An arginine on one of the target's helices marks this site, its long side chain lying beside a patch of valines, leucines and isoleucine. The target was an ABM domain-containing protein from Gordonia, and the binder was a nanobody. All structures and outcomes here were computed, and none came from an assay.

Target sequence: MNENEIVMIATFPNIPEENVAAFTAAVAESLDAVRTEKGNLQYDWFMDDDRSRCVVLERYRDAAAVVEHVGNVAEVLPRLAQLGGGVEIDVLGTLPADLHAALESRVRAIHGLVAGK

Starting nanobody: EVQLQESGGGLVQAGGSLRLSCAASGSISGSQDMGWYRQAPGKQREVVAVILAGGTQLYVDSVKGRFTISRDNAKNTVYLQMNSLKPEDTAVYYCNVFSRALFEPDEWGKGTLVTVSS

Computed backbone of the complex, before any changes:
């Protein structure tokens, strides 16, 4: 991972069966919203076998790409969270100090890069 | 309660400039994270630029080098200087608190219309 890159791991921990169709439609909407994000390097959606839990692996070129992404999904993310039992976000990477502060109360955890291959 | 008022929009020729203003009051202080957003007809609202509490400025790729976000804390006002305007910049422009938009976007103002003619 390049030192400027940011990884976000979003988890929707509980998708009731009655919500799966609406959740899946909102996933498609999210993918449409991000198609023009040149700084979005990876955006992959994973579900467990029961379709009750969803994990998203997101990789961004830099902090500006994160900002662009959160702006593009601002309307669909709350719907995903309502359908999926909330949303838990972990951030991996080195952020500008004031972006770190801005996200700190909104995400579950932020971990800085200390080593890589 | 958040109170936001956008101004400074108008009709401008391609290549021209405009300066937008966002006056904030109520529970928003001049040290809050603020963002400018825009919505073109038939499109979703998108972030354009943010200025964070510590002064960090971040821009989306489409406006980098052309737009500048700034703040006057004494006036509780955030500005967007838009230079080298293109027809694709035509939109209603809104300001809002950036960090709240991650999960629950706050109430939006009326915005200010920017029209860039070719």
């Amino acid at each position: 991972m390049n030192e400027n890159e940011i990884v976000m791991i979003a988890t929707f921990p509980n998708i009731p069966e009655e919500n799966v169709a609406a959740f899946t439609a909102a996933v498609a909407e999210s993918l449409d919203a991000v198609r023009t994000e040149k700084g979005n390097l990876q955006y992959d959606w994973f579900m467990d076998d029961d379709r009750s839990r969803c994990v998203v692996l997101e990789r961004y070129r830099d902090a500006a790409a994160v900002v662009e992404h959160v702006g593009n999904v601002a309307e669909v993310l709350p719907r995903l969270a309502q359908l999926g039992g909330g949303v838990e976000i972990d951030v991996l990477g080195t952020l500008p100090a004031d972006l770190h502060a801005a996200l700190e109360s909104r995400v579950r955890a932020i971990h800085g890069l200390v080593a890589g291959k | 309660e958040v109170q936001l008022q956008e101004s400074g929009g108008g009709l401008v020729q391609a290549g021209g400039s405009l300066r937008l203003s966002c006056a904030a009051s109520g529970s928003i202080s001049g040290s809050q994270d603020m963002g400018w957003y825009r919505q073109a007809p038939g499109k979703q609202r998108e972030v354009v630029a943010v200025i964070l509490a510590g002064g960090t400025q971040l821009y989306v790729d489409s406006v980098k080098g052309r737009f500048t976000i700034s703040r006057d804390n004494a006036k509780n006002t955030v500005y967007l200087q838009m230079n080298s305007l293109k027809p694709e910049d035509t939109a209603v422009y809104y300001c809002n608190v950036f960090s709240r938009a991650l999960f629950e976007p706050d109430e939006w103002g009326k915005g200010t219309l920017v029209t860039v003619s070719s």

Numbering is sequential along each chain, without an antibody scheme. Changes are always in the binder, and the baseline is the best design so far.

## Gly54 and Gly55

Introduced into CDR2, Gly54 to Lys with Gly55 to Lys was a large setback for predicted binding. Both glycines had made backbone hydrogen bonds to target Asp98, and the variant found no reliable pose. Lysine might complement that acid, but the loop may have needed glycine's flexibility.

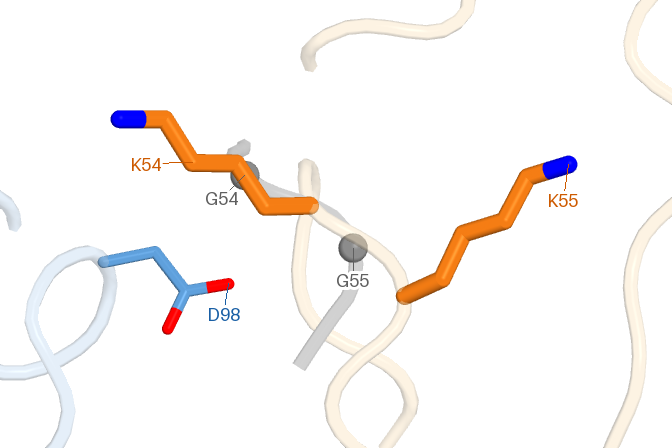
Gly54 and Gly55 to Lys near target Asp98, with old side chains gray, new ones orange and target residues blue. Throughout, dashed lines are the polar contacts of just the one model drawn; some don't hold up in repeat predictions, and the text doesn't count them.

## Phe98 and Phe103

With Phe98 to Leu and Phe103 to Asp in CDR3, predicted affinity dropped sharply. Phe98 had rested on target Val67 and Val70, and Phe103 on target Val87, Ile89 and Arg106. No convincing pose remained, perhaps because a charge was poorly tolerated in that greasy spot.

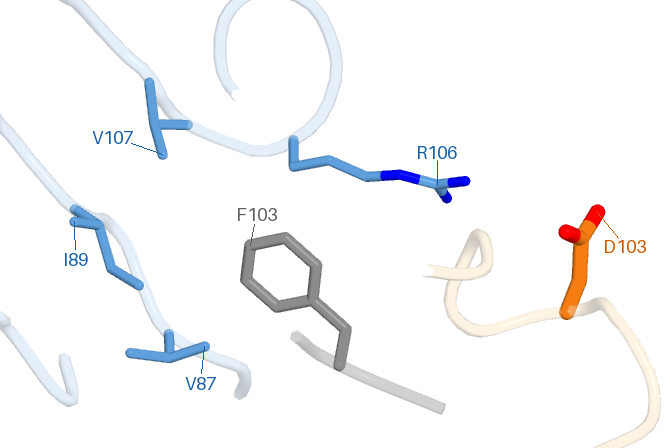
Phe103 to Asp, overlaid on the baseline pose near target Val87, Ile89 and Arg106.

## Ala53 and Phe103

The variant with Ala53 to Asn in CDR2 and Phe103 to Val seemed, in the model, to bind far more weakly than the baseline. Its placement was uncertain. Ala53 had only grazed target Asp98, so I suspect the lost ring, whose reach valine cannot match.

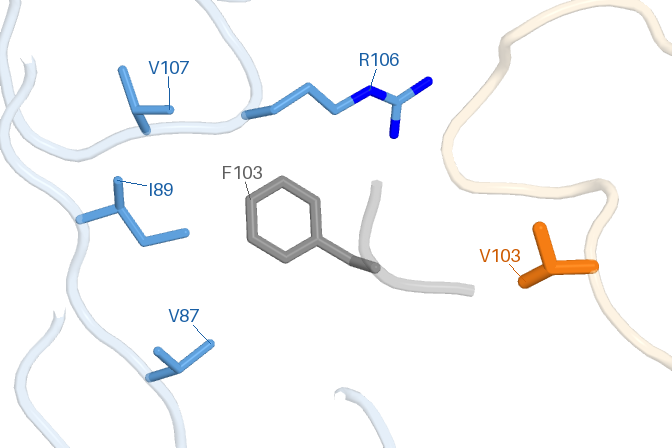
Phe103 to Val, overlaid on the baseline pose near target Val87, Ile89 and Arg106.

## Ser99 and Arg100

In CDR3, Ser99 to Gly with Arg100 to Phe was a setback for predicted binding. Arg100 had hardly reached the target, whereas Phe100 lay against its Val70, Leu99, Ala102, Leu103 and Arg106. However, Gly99 lost serine's packing on target Ala102 and backbone hydrogen bond to Arg106, and binder Phe103 left target Ile89. Those losses may have outweighed the gain.

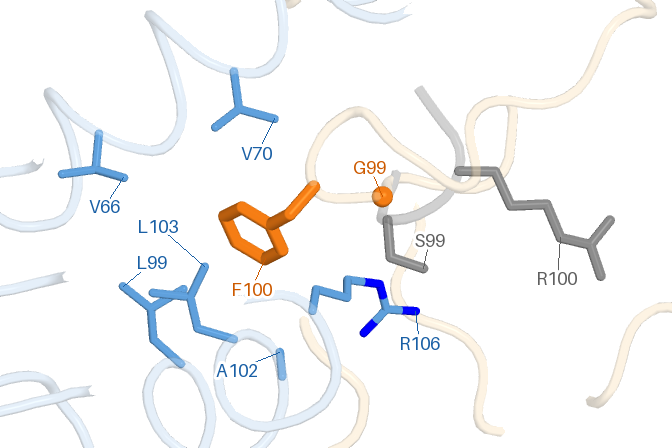
Arg100 to Phe and Ser99 to Gly near target Val70, Leu99 and Arg106, with the old binder overlaid on the new pose.

## Phe98 and Phe103 again

For Phe98 to Met with Phe103 to Tyr, computed affinity fell steeply. Both replacements were conservative, yet no dependable pose emerged. Methionine's flexibility or a hydroxyl near target Val87 and Ile89 could have been responsible.

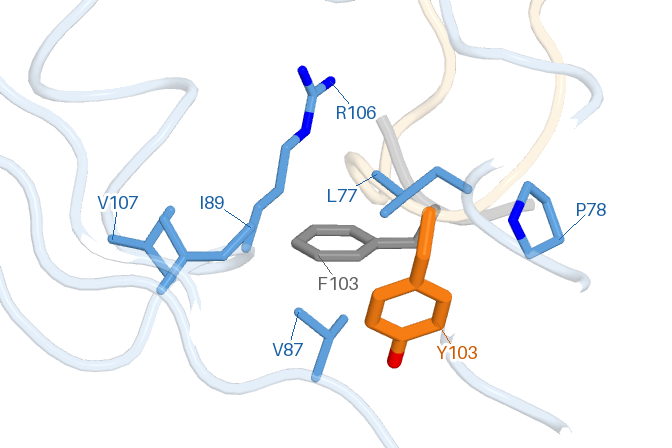
Phe103 to Tyr near target Val87, Ile89 and Arg106.

## Ala53 and Phe98

Ala53 to Ser with Phe98 to Tyr appeared to give weaker predicted binding. Neither new residue kept steady contact, so position 98 lost its hold on target Val67 and Val70. Binder Ser99 also lost its bond to target Arg106. The hydroxyl may have suited those valines poorly.

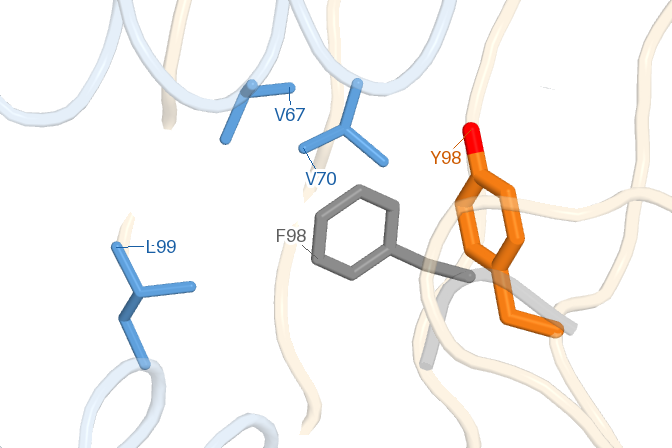
Phe98 to Tyr near target Val67, Val70 and Leu99.

## Leu58 and Phe103

Together, Leu58 to Tyr in CDR2 and Phe103 to Glu were a major setback for modelled binding. Leu58 had covered target Ala63, Ala64 and Val67. With no trustworthy pose the cause was unclear, though every replacement of Phe103 on the starting design had accompanied a steep decline.

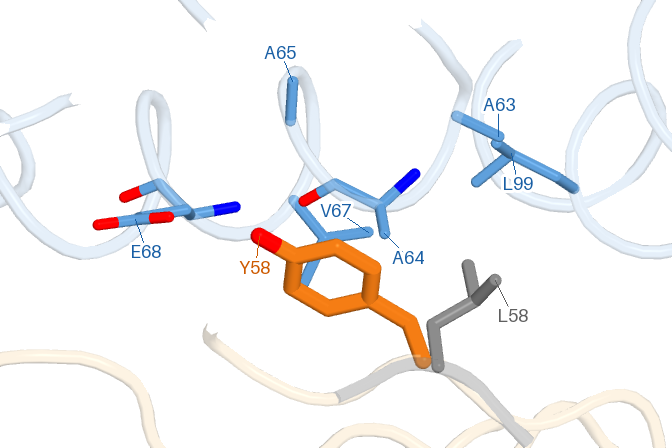
Leu58 to Tyr, overlaid on the baseline pose near target Ala63, Ala64 and Val67.

## Leu58 and Leu102

With Leu58 to Tyr and Leu102 to Phe in CDR3, predicted affinity rose greatly, and this became the baseline. Tyr58 kept leucine's partners. Phe102 retained target Val70 and Arg106, added Leu77, Ile89 and Leu103, and hydrogen-bonded backbone to backbone with target Ala102.

The pose shifted, bringing framework Gln44 against target Glu29, Asp32 and Ala33, while binder residues 54 to 56 lost their backbone bonds to target Asp98. The larger ring probably filled the hydrophobic patch better, although neither change was tested alone.

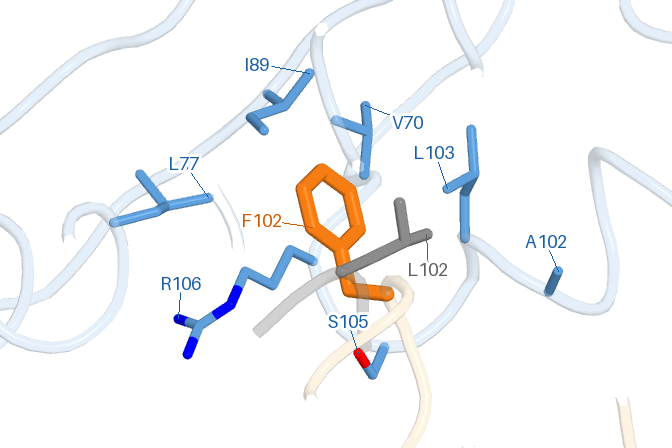
Leu102 to Phe among target Val70, Leu77, Ile89, Leu103 and Arg106.

## Tyr58 and Pro105

The variant with Tyr58 to Arg and Pro105 to Gly in CDR3 was predicted to bind much less strongly, and had no settled pose. Tyr58 had covered a nonpolar helix face, and Pro105 had touched target Ala74 and Glu75. Either the added charge or a looser loop could explain it.

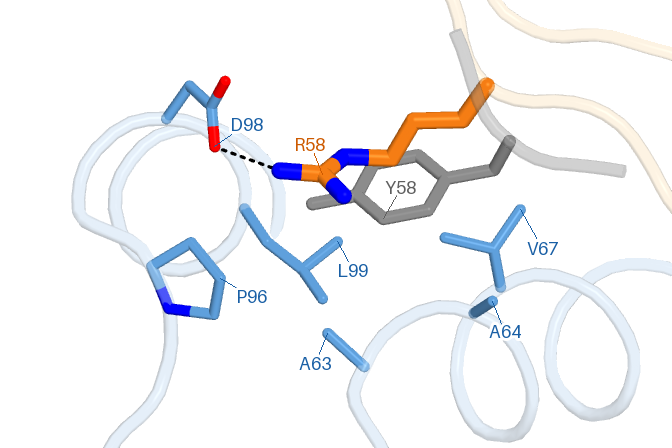
Tyr58 to Arg near target Ala63, Ala64, Val67 and Asp98.

## Tyr58 and Phe102

Introducing Tyr58 to Ser with Phe102 to Tyr was a severe setback for predicted binding. The model could not place it reliably. Serine offered little to cover target Val67, and tyrosine added a polar group where Phe102 had met target Leu77 and Ile89.

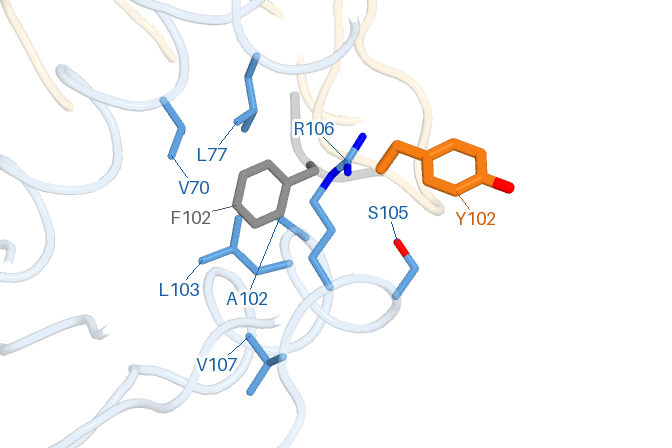
Phe102 to Tyr near target Val70, Leu77, Leu103 and Arg106.

## Asp106

For Asp106 to Pro in CDR3, computed affinity went up, and the change was kept. The aspartate had made no lasting contact, whereas proline sat against target Ala74 and Glu75. Framework Arg45 gained a salt bridge to Glu75 and binder Phe98 regained target Val67 and Val70, though Phe102 lost its bond to target Ala102. Proline plausibly stiffened the loop while removing a like charge near Glu75.

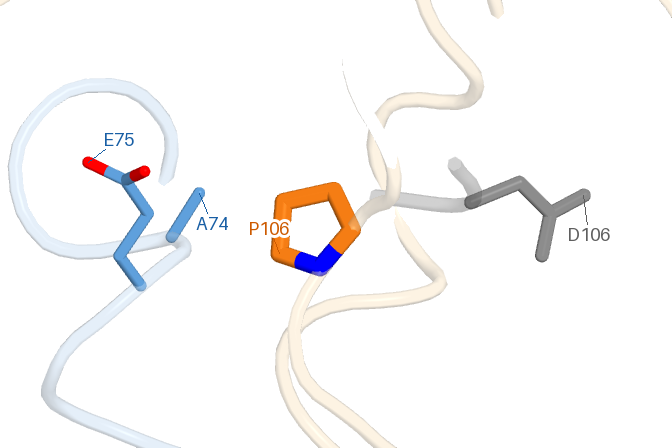
Asp106 to Pro beside target Ala74 and Glu75, with the old binder overlaid on the new pose.

## Leu52

The Leu52 to Pro variant in CDR2 seemed far weaker than the baseline in predicted binding. Leucine had leaned on target Asp98 and Leu99, and no credible pose survived its replacement. Proline is shorter and lacks a backbone NH, so it may have cost both packing and loop shape.

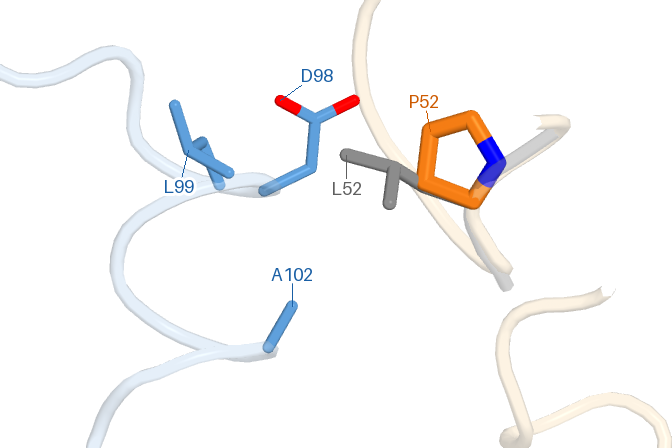
Leu52 to Pro, overlaid on the baseline pose near target Asp98, Leu99 and Ala102.

## Phe98 and Glu104

In CDR3, Phe98 to Pro with Glu104 to Arg was a large setback for computed binding, leaving the pose unresolved. Phe98 had spanned target Val67, Val70 and Gly71, while Glu104 only brushed target Pro78. Proline at the loop's base was the likelier cause.

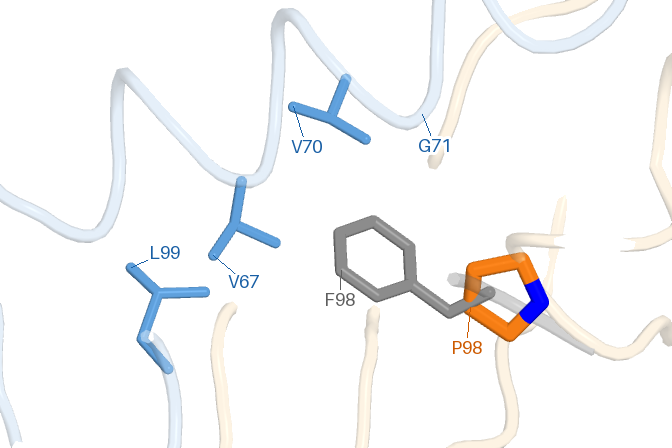
Phe98 to Pro, overlaid on the baseline pose near target Val67, Val70 and Gly71.

## Tyr59 and Phe102

With Tyr59 to His in CDR2 and Phe102 to Tyr, predicted affinity plunged and no firm pose was found. Tyr59 had scarcely met target Ala64, whereas Phe102 nestled against target Leu77, Ile89, Leu103 and Arg106. Both Tyr102 variants fared badly, suggesting that this patch disfavored a hydroxyl.

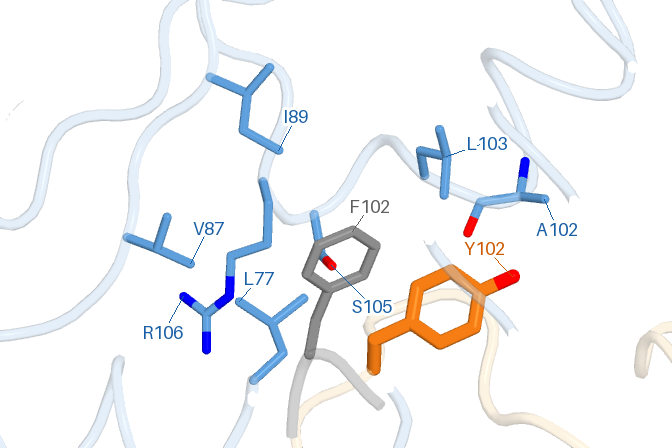
Phe102 to Tyr, overlaid on the baseline pose near target Leu77, Ile89, Leu103 and Arg106.

## Tyr58 and Pro105 again

Tyr58 to Leu with Pro105 to Gly appeared, by prediction, to bind much more weakly. Leucine kept target Ala64 and Val67 but lost Ala63, and glycine nearly let go of target Pro78, where proline had rested. Binder Thr56 and Ala101 also lost packing, so both loops may have loosened.

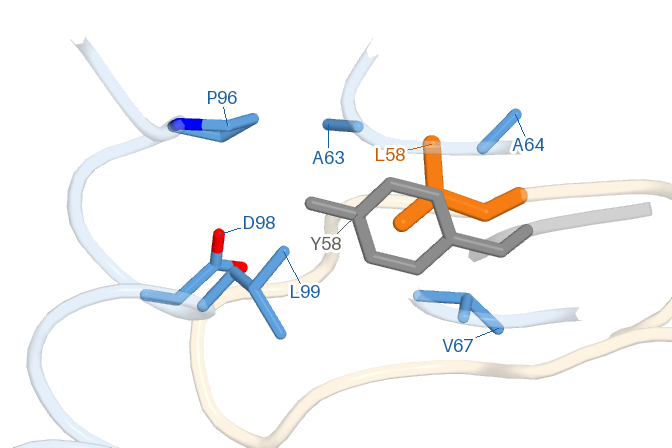
Tyr58 to Leu near target Ala63, Ala64 and Val67.

## Arg100 and Phe103

Introduced together, Arg100 to Phe and Phe103 to Glu improved predicted binding, and both were kept. Arg100 had lacked a stable partner, while Phe100 covered target Val67, Val70, Leu99, Ala102 and Leu103. Phe103 by now touched only target Ser105, to which glutamate made a hydrogen bond. Tyr58 gained a hydrogen bond to target Asp98, though the Arg45 salt bridge disappeared.

Each change had appeared in a losing variant, so context probably mattered. Ser99 was intact this time, and position 103 had left the hydrophobic patch now held by Phe102.

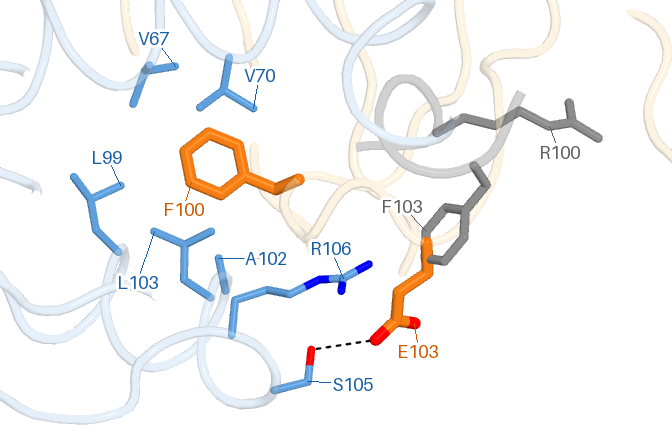
Arg100 to Phe and Phe103 to Glu near target Val70, Leu99, Leu103 and Ser105, with the old binder overlaid on the new pose.

## What the predictions favor

That variant was the best overall, with a confidently modelled interface and far stronger predicted binding than the start. It carried Tyr58, Phe100, Phe102, Glu103 and Pro106.

Final nanobody: EVQLQESGGGLVQAGGSLRLSCAASGSISGSQDMGWYRQAPGKQREVVAVILAGGTQYYVDSVKGRFTISRDNAKNTVYLQMNSLKPEDTAVYYCNVFSFAFEEPPEWGKGTLVTVSS

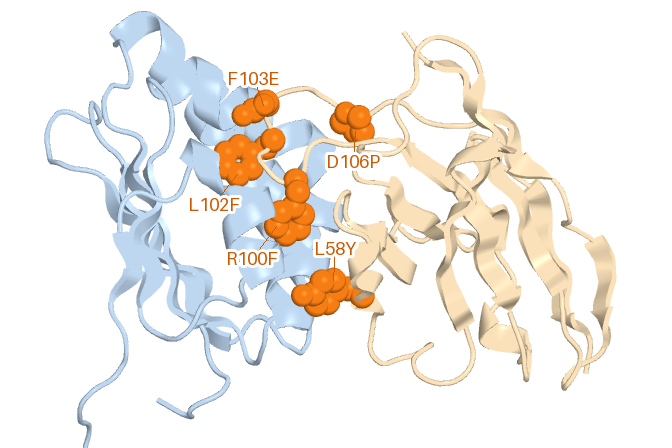
The final complex, with the target pale blue, the binder pale orange and side chains that differ from the start as orange spheres.

The predictions favored aromatic rings on the target's hydrophobic surface: Phe102 against Leu77, Pro78, Val87, Ile89 and Arg106, Phe100 over Val67, Val70 and Leu99, and Tyr58 across Ala63, Ala64 and Val67. Proline suited binder position 106, the only gain traced to a single change. Polar contacts lined the rim, with binder Thr56 and Tyr58 reaching target Asp98, binder Asp61 pairing with target Arg61, and the CDR3 backbone bonding to target Arg106.

The model disfavored proline at binder position 52. On the weaker evidence of paired changes, it also argued against lysines at 54 and 55, glycine at 99 or 105, tyrosine at 102, and replacing Phe98 or Tyr58. An acid at binder position 103 was tolerated only once that residue had moved off the hydrophobic patch.